Q: What is the target here?

A: It is a bacterial DUF2255 domain-containing protein, from a family whose name marks its function as unknown. The binder is a nanobody of 120 residues, and both chains are numbered sequentially from their first residue.

Target sequence: MTSNILNIAIDLPKLLIRQAIQPLRLALRKSTTLPDTQQELAELVNHSLKHQIRAGFTHRFIDILFVTVGNRVFCRRYTYGEPSWHSAFLIDPAGQVKLDKTIVTIKAQQPEDMDTIVPAVNQAYADKLKKLGARFMLAGAVEPRAQESTMELILDNQGEKR

Starting nanobody sequence: QVQLQESGGGLVQPGGSLRLSCTASESIDSLIFVGWYRQISGKERELVARIFLFLPAEDYSDSVKGRFTITRDNTKNTVYLQMNSLKRGDTAVYYCNAGRRRDSDVYDIWGQGTQVTVSS

Predicted structure:
Amino acid sequence: MTSNILNIAIDLPKLLIRQAIQPLRLALRKSTTLPDTQQELAELVNHSLKHQIRAGFTHRFIDILFVTVGNRVFCRRYTYGEPSWHSAFLIDPAGQVKLDKTIVTIKAQQPEDMDTIVPAVNQAYADKLKKLGARFMLAGAVEPRAQESTMELILDNQGEKR
Amino acid sequence: QVQLQESGGGLVQPGGSLRLSCTASESIDSLIFVGWYRQISGKERELVARIFLFLPAEDYSDSVKGRFTITRDNTKNTVYLQMNSLKRGDTAVYYCNAGRRRDSDVYDIWGQGTQVTVSS
Repeated sequence: MTSNILNIAIDLPKLLIRQAIQPLRLALRKSTTLPDTQQELAELVNHSLKHQIRAGFTHRFIDILFVTVGNRVFCRRYTYGEPSWHSAFLIDPAGQVKLDKTIVTIKAQQPEDMDTIVPAVNQAYADKLKKLGARFMLAGAVEPRAQESTMELILDNQGEKR
Repeated sequence: QVQLQESGGGLVQPGGSLRLSCTASESIDSLIFVGWYRQISGKERELVARIFLFLPAEDYSDSVKGRFTITRDNTKNTVYLQMNSLKRGDTAVYYCNAGRRRDSDVYDIWGQGTQVTVSS
């Protein structure tokens, strides 16, 4: 038995523990920084508590609830007065979301696969509202006019470094 | 550890009013909801009212709609329950309750309770 072999064996578990902690620290930092991909946007949505949206870049942010289906991000109206964020996005898709403190530039569009994606979006609202203790909101989130308001949010990485 | 401190309970006549306060030991912006449950003697604890912090949404039990109003003051980390037109059936211990996010889950936080007694 040599001291070098024993030192290596003792130190290896500490190194493995530090290596395991490092990915967690990186994941936590990434959840608070700008997303580079649509998947990272969806992950940030799922990690964030407070969701806000605005059409364009100068209006006030309004409260909203985003849901995800895979890496796709969706929202719906829960108020139906005009002028609205929804009507504004139908004219010009450019805008922003605010996920806790992180502001992300996006484009909003109606899903091209509305008939097939709407049931999955309904289920995503059911799952999220259950987790938030807000099941009483589900009927409003999945009623026909809410379903018709479904918008998909696509990351717009204009001006970001590559 | 978030702690909730209730105040404002007491004795009041039917038709009277009380305001309950619930103060959190941390910012209420980190909570998913804050609200009130009550336990009427001999019954299970029941929801009274909740305010959600991710959307401007409030949940009231049917028995208190139109009589009770829940509001918040983020600068004081406090949620208020204004109880108007009180009835003898509102006599209960009132508990502040909050939901806190932990990873992808929500767990409940409870206060110690404050007695409200509606009696002539």

Q: Where does the nanobody sit, and how solid is this picture?

A: The modelled site combines helix residues (H47, L129 to L132, F136, M137) with loop residues (S48 to K50, D63 to L65, Y78, D100, G133, A134). It is largely greasy, with lysines and a few acidic residues among the hydrophobic ones. CDR2 supplies most of the starting contacts, helped by I32 in CDR1 and R101 in CDR3. Both the complexes and the verdicts on binding are computed predictions; nothing here has been measured.

Q: Start with F33->L in CDR1. F33 makes only marginal contact with the target's L132. Is this substitution an upgrade over the parent sequence for binding?

A: No, it's predicted to be a large downgrade, so the parent stays. The model no longer settles on a reliable placement, leaving no new contacts to read. Leucine is smaller and lacks the aromatic ring, which may matter, but so slight a contact doesn't explain so large a loss.

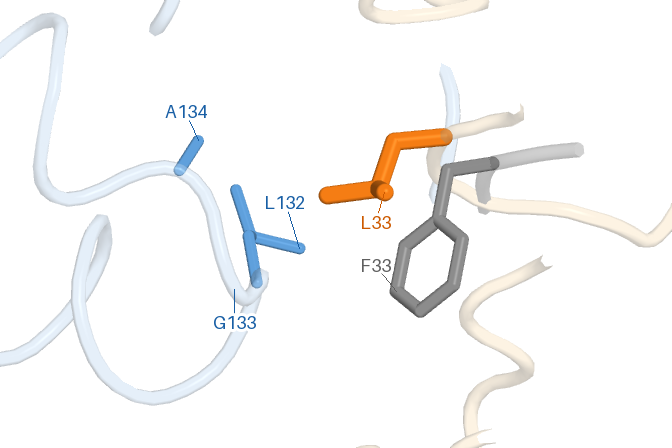
F33->L in close-up, with the old side chain gray, the new one orange and target residues L132, G133 and A134 blue. Throughout, dashed lines are the polar contacts of just the one model drawn; the text follows the consensus of the predictions, so the two can differ.

Q: Next is F52->R in CDR2. F52 packs against the target's G133, A134 and F136. Should this candidate be avoided?

A: Yes, predicted binding drops, and the parent is kept. The complex can't be placed with confidence. A likely reason is that arginine puts a positive charge where a greasy ring had hydrophobic neighbors.

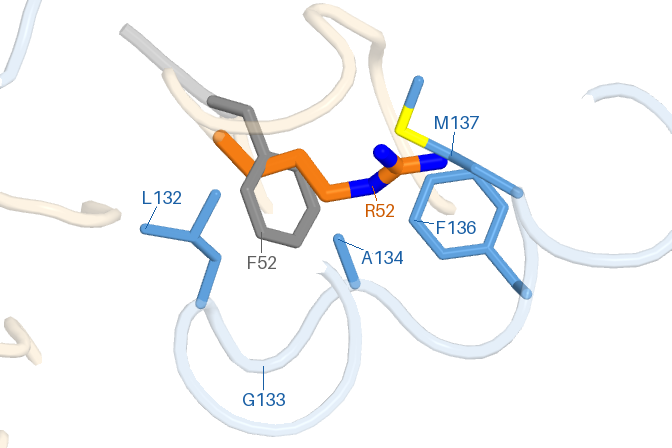
F52->R laid onto the earlier design's pose, near target residues G133, A134 and F136.

Q: Now a pair in CDR2, R50->G/F54->I. R50's side chain hydrogen-bonds to the backbone of the target's G133, while F54 packs on L65 and L132. Improvement or regression?

A: A regression, and a large one by prediction; the parent carries on. No trustworthy pose emerges. Glycine has no side chain to replace R50's hydrogen bond, and isoleucine is smaller than phenylalanine, but the pair can't show which change does the damage.

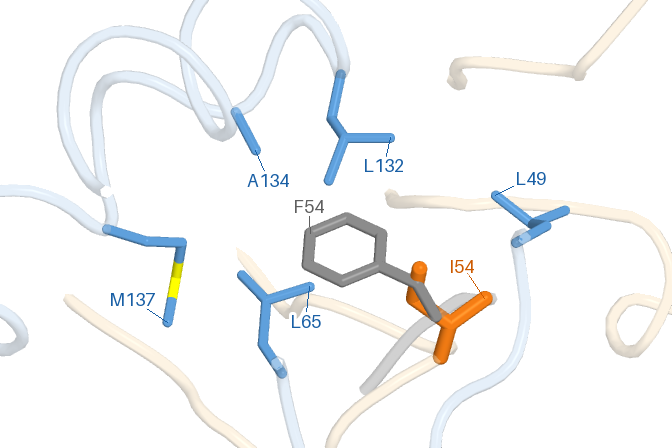
F54->I, one half of the pair, near target residues L49, L65, L132, A134 and M137.

Q: Take R50->L alone, then, which puts the same G133 hydrogen bond at stake. Is it something I'd regret ordering, binding-wise?

A: Probably; binding is predicted to get much worse, and the parent remains in place. Again the modelled pose is unreliable. Leucine is greasy but can't form a side-chain hydrogen bond, so the loss of that bond is the likely cause. With this change isolated, losing R50 looks sufficient to spoil the design.

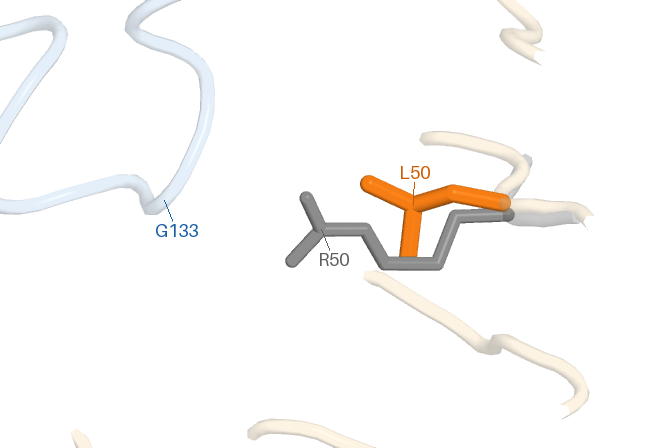
R50->L laid onto the earlier design's pose, near target residue G133.

Q: Rank L53->Q against the parent sequence. L53, in CDR2, only grazes the target's K50. Which binds more strongly?

A: Neither; they look equivalent in the predictions, so the parent is retained. Q53 still only grazes K50, while neighboring F54 picks up packing on M137. Swapping a greasy side chain for a polar one probably costs little where contact is this light.

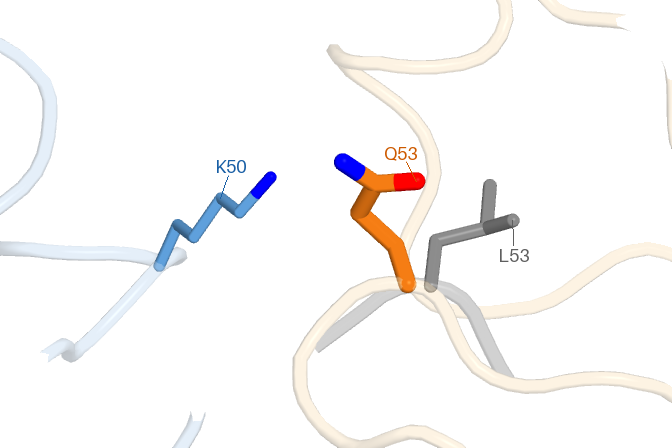
L53->Q in close-up, beside target residue K50.

Q: In CDR3 there is R101->N. R101's side chain hydrogen-bonds to the backbone of the target's N46, H47 and S48. Is the substitution an upgrade?

A: No, it's a sideways move by prediction, and the parent doesn't change. N101 holds no steady contact with the target, its side chain being shorter than arginine's. These hydrogen bonds therefore seem to contribute little to the predicted binding, unlike the one from R50.

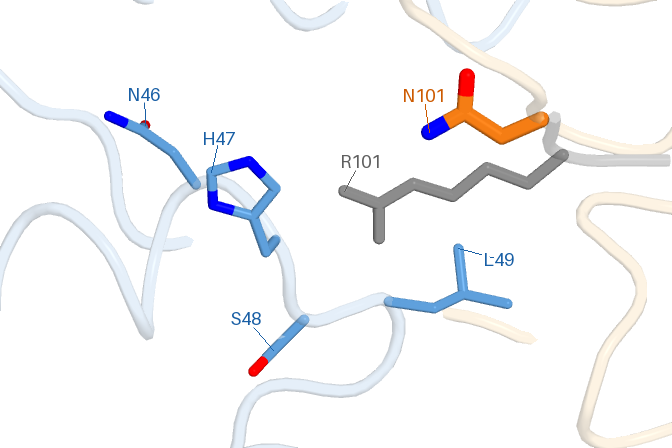
R101->N in close-up, near target residues N46, H47 and S48.

Q: Another pair: D29->L in CDR1 with R50->Y in CDR2. D29 lightly touches the target's L49, and R50 holds the G133 backbone. Should this one be avoided?

A: Yes, predicted binding drops sharply, and the parent stays. The modelled placement is not dependable. Tyrosine is polar and aromatic but carries no positive charge, and it doesn't rescue the design. The result fits the earlier R50 failures, though D29->L could also contribute.

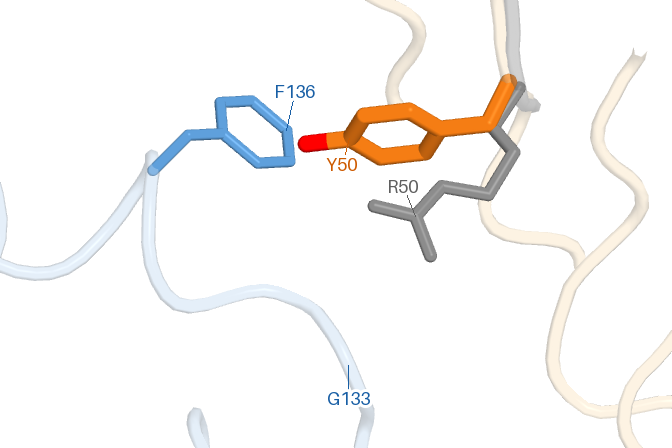
R50->Y, one half of the pair, laid onto the earlier design's pose near target residues G133 and F136.

Q: What about S30->W in CDR1? S30 has only a faint contact with the target's L49. Improvement or regression?

A: Neither; it is predicted to perform on par, so the parent is kept. W30 now packs against K101, as its larger surface allows. That added contact brings no predicted gain, and the contacts don't say why.

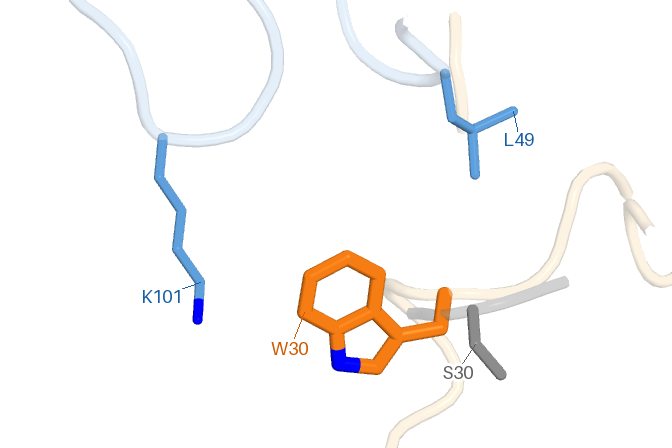
S30->W in close-up, near target residues L49 and K101.

Q: Then F54->R in CDR2, where F54 packs on the target's L65 and L132. Would I regret ordering it?

A: Probably; the predictions put binding far lower, and the parent holds its place. No firm pose survives. A charged arginine is likely a poor replacement for an aromatic ring between two leucines.

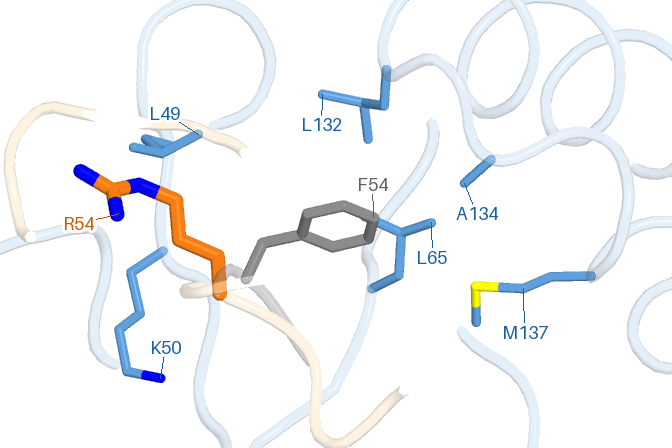
F54->R laid onto the earlier design's pose, near target residues L49, L65, L132 and M137.

Q: Rank I32->L, in CDR1, against the parent. I32 packs on the target's L49 and L132. Which is stronger?

A: The parent is predicted to bind more strongly, so it stays. L32 keeps both contacts, but elsewhere F54 loses its packing on L65 and P56 loses D63. The two side chains are equally greasy and differ in shape, so the fit may be what suffers.

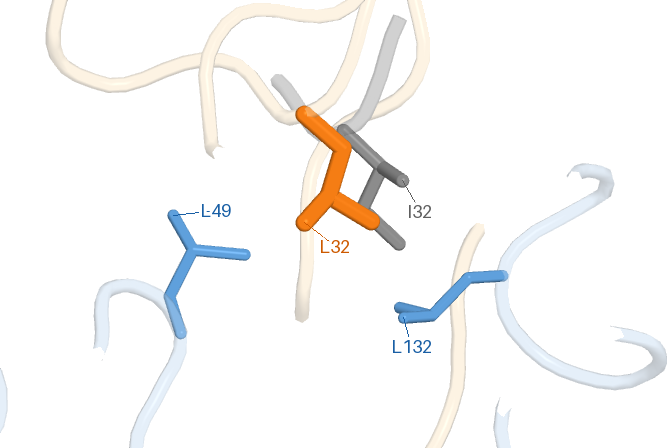
I32->L in close-up, with target residues L49 and L132.

Q: D59->W brings a large aromatic into CDR2. D59 already packs on the target's F136. Is it an upgrade?

A: Yes, it's a large upgrade by prediction, and W59 joins the parent sequence. W59 still packs on F136, while F33 gains packing on L132 and F52 on M137. A broad aromatic probably suits the greasy F136 better than a small, charged aspartate.

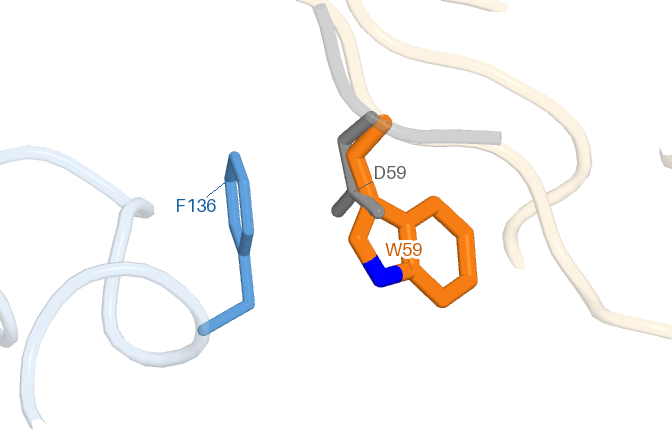
D59->W in close-up, beside target residue F136.

Q: Working from that new parent, should R102->V in CDR3 be avoided? R102 has no steady contact with the target.

A: Not necessarily; it's predicted to be neutral, and the W59 parent continues unchanged. V102 has no steady contact either. Losing a positive charge here seems to matter little, as expected for a side chain the target doesn't meet.

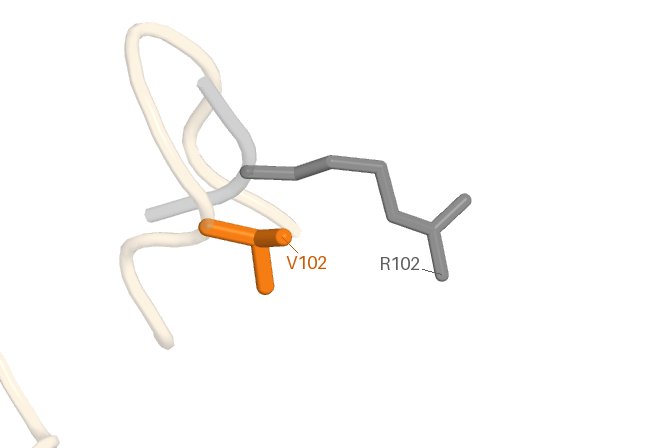
R102->V in close-up, with no target residue near enough to be drawn.

Q: Next comes A57->V in CDR2, where A57 lightly touches the target's M137. Improvement or regression?

A: An improvement, by prediction, so V57 is carried forward beside W59. V57's own contact with M137 remains light. L55 gains packing on M137 while F52 loses it. Valine's slightly larger greasy side chain may suit this area, though the contacts only partly account for the gain.

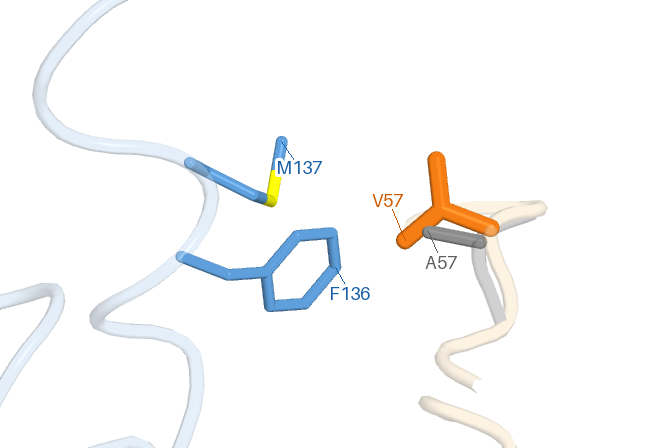
A57->V in close-up, near target residues F136 and M137.

Q: Now L53->E in CDR2 with V106->R in CDR3. L53 grazes the target's K50, and V106 packs on K131. Is this pair something I'd regret ordering?

A: No, it's predicted to improve binding, and both changes enter the parent. E53 packs on L49, and its backbone hydrogen-bonds to K50. R106's side chain hydrogen-bonds to the backbone of K130 and K131, a polar link valine's side chain can't make. F54 also gains L129, while R101 keeps H47 but loses N46 and S48. The two substitutions are untested apart, so neither earns the credit alone.

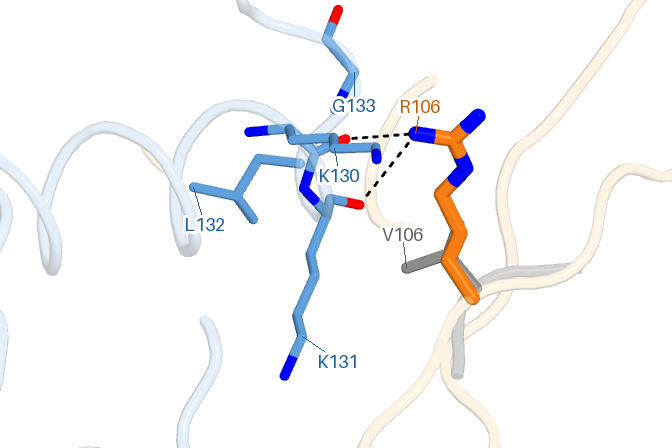
V106->R, one half of the pair, near target residues K130, K131, L132 and G133.

Q: Rank W59->D against this parent. It restores the starting residue at a position where W59 packs on the target's F136. Which is stronger?

A: The parent is predicted to bind far more strongly, so W59 stays. With D59 back, the model finds no reliable pose. Aspartate's small, charged side chain again looks poorly suited to F136, so the preference for tryptophan appears in both directions.

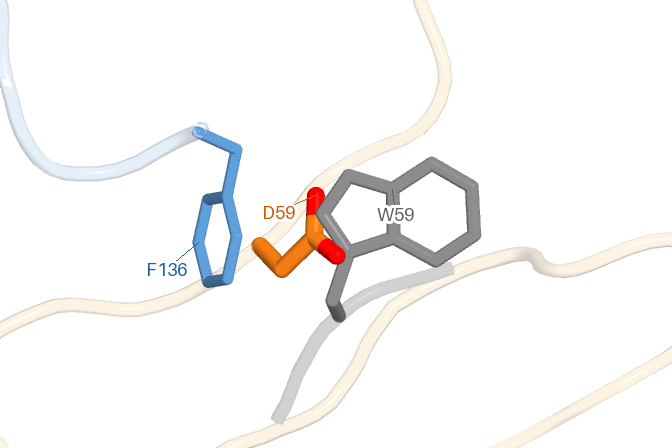
W59->D in close-up, beside target residue F136.

Q: Which design comes out on top?

A: The best is the parent that W59->D fails to displace: the starting nanobody with L53->E, A57->V, D59->W and V106->R. It is predicted to bind far better than the start, with a confidently modelled interface.

Final nanobody sequence: QVQLQESGGGLVQPGGSLRLSCTASESIDSLIFVGWYRQISGKERELVARIFEFLPVEWYSDSVKGRFTITRDNTKNTVYLQMNSLKRGDTAVYYCNAGRRRDSDRYDIWGQGTQVTVSS

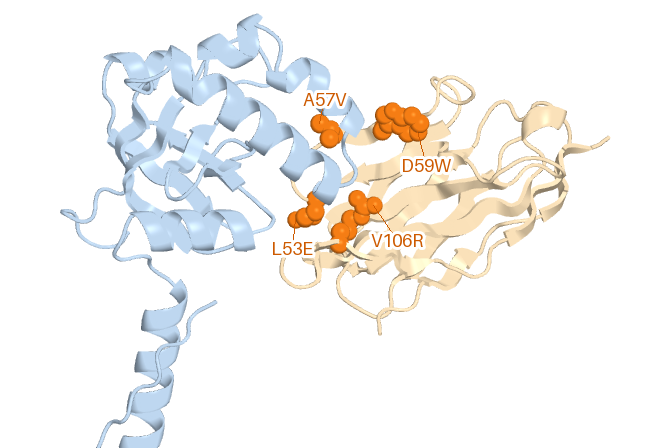
The whole final complex, with the target pale blue, the nanobody pale orange and the changed side chains as orange spheres.

Q: So what does this target want from a binder?

A: The predictions favor a greasy, largely aromatic CDR2 against L65, L132, A134, F136 and M137. Position 59 wants tryptophan over aspartate. Positions 52 and 54 favor phenylalanine over arginine; isoleucine at 54 remains unresolved because it was tried only alongside the loss of R50. Valine is preferred to alanine at 57. In CDR1, keep I32 and F33, since leucine is predicted to be worse at either.

Position 50 wants arginine, whose side chain reaches the backbone of G133; no variant with glycine, leucine or tyrosine there holds up. Near K130 and K131, arginine at 106 looks useful together with glutamate at 53, but their separate contributions are unknown. Glutamine at 53 is neutral in the starting design.

Avoid putting charge into the greasy CDR2 contacts or giving up R50. Expect less from S30, R101 and R102, where the substitutions tried are predicted to be neutral. A new contact, or a lost one, doesn't by itself settle how a candidate ranks.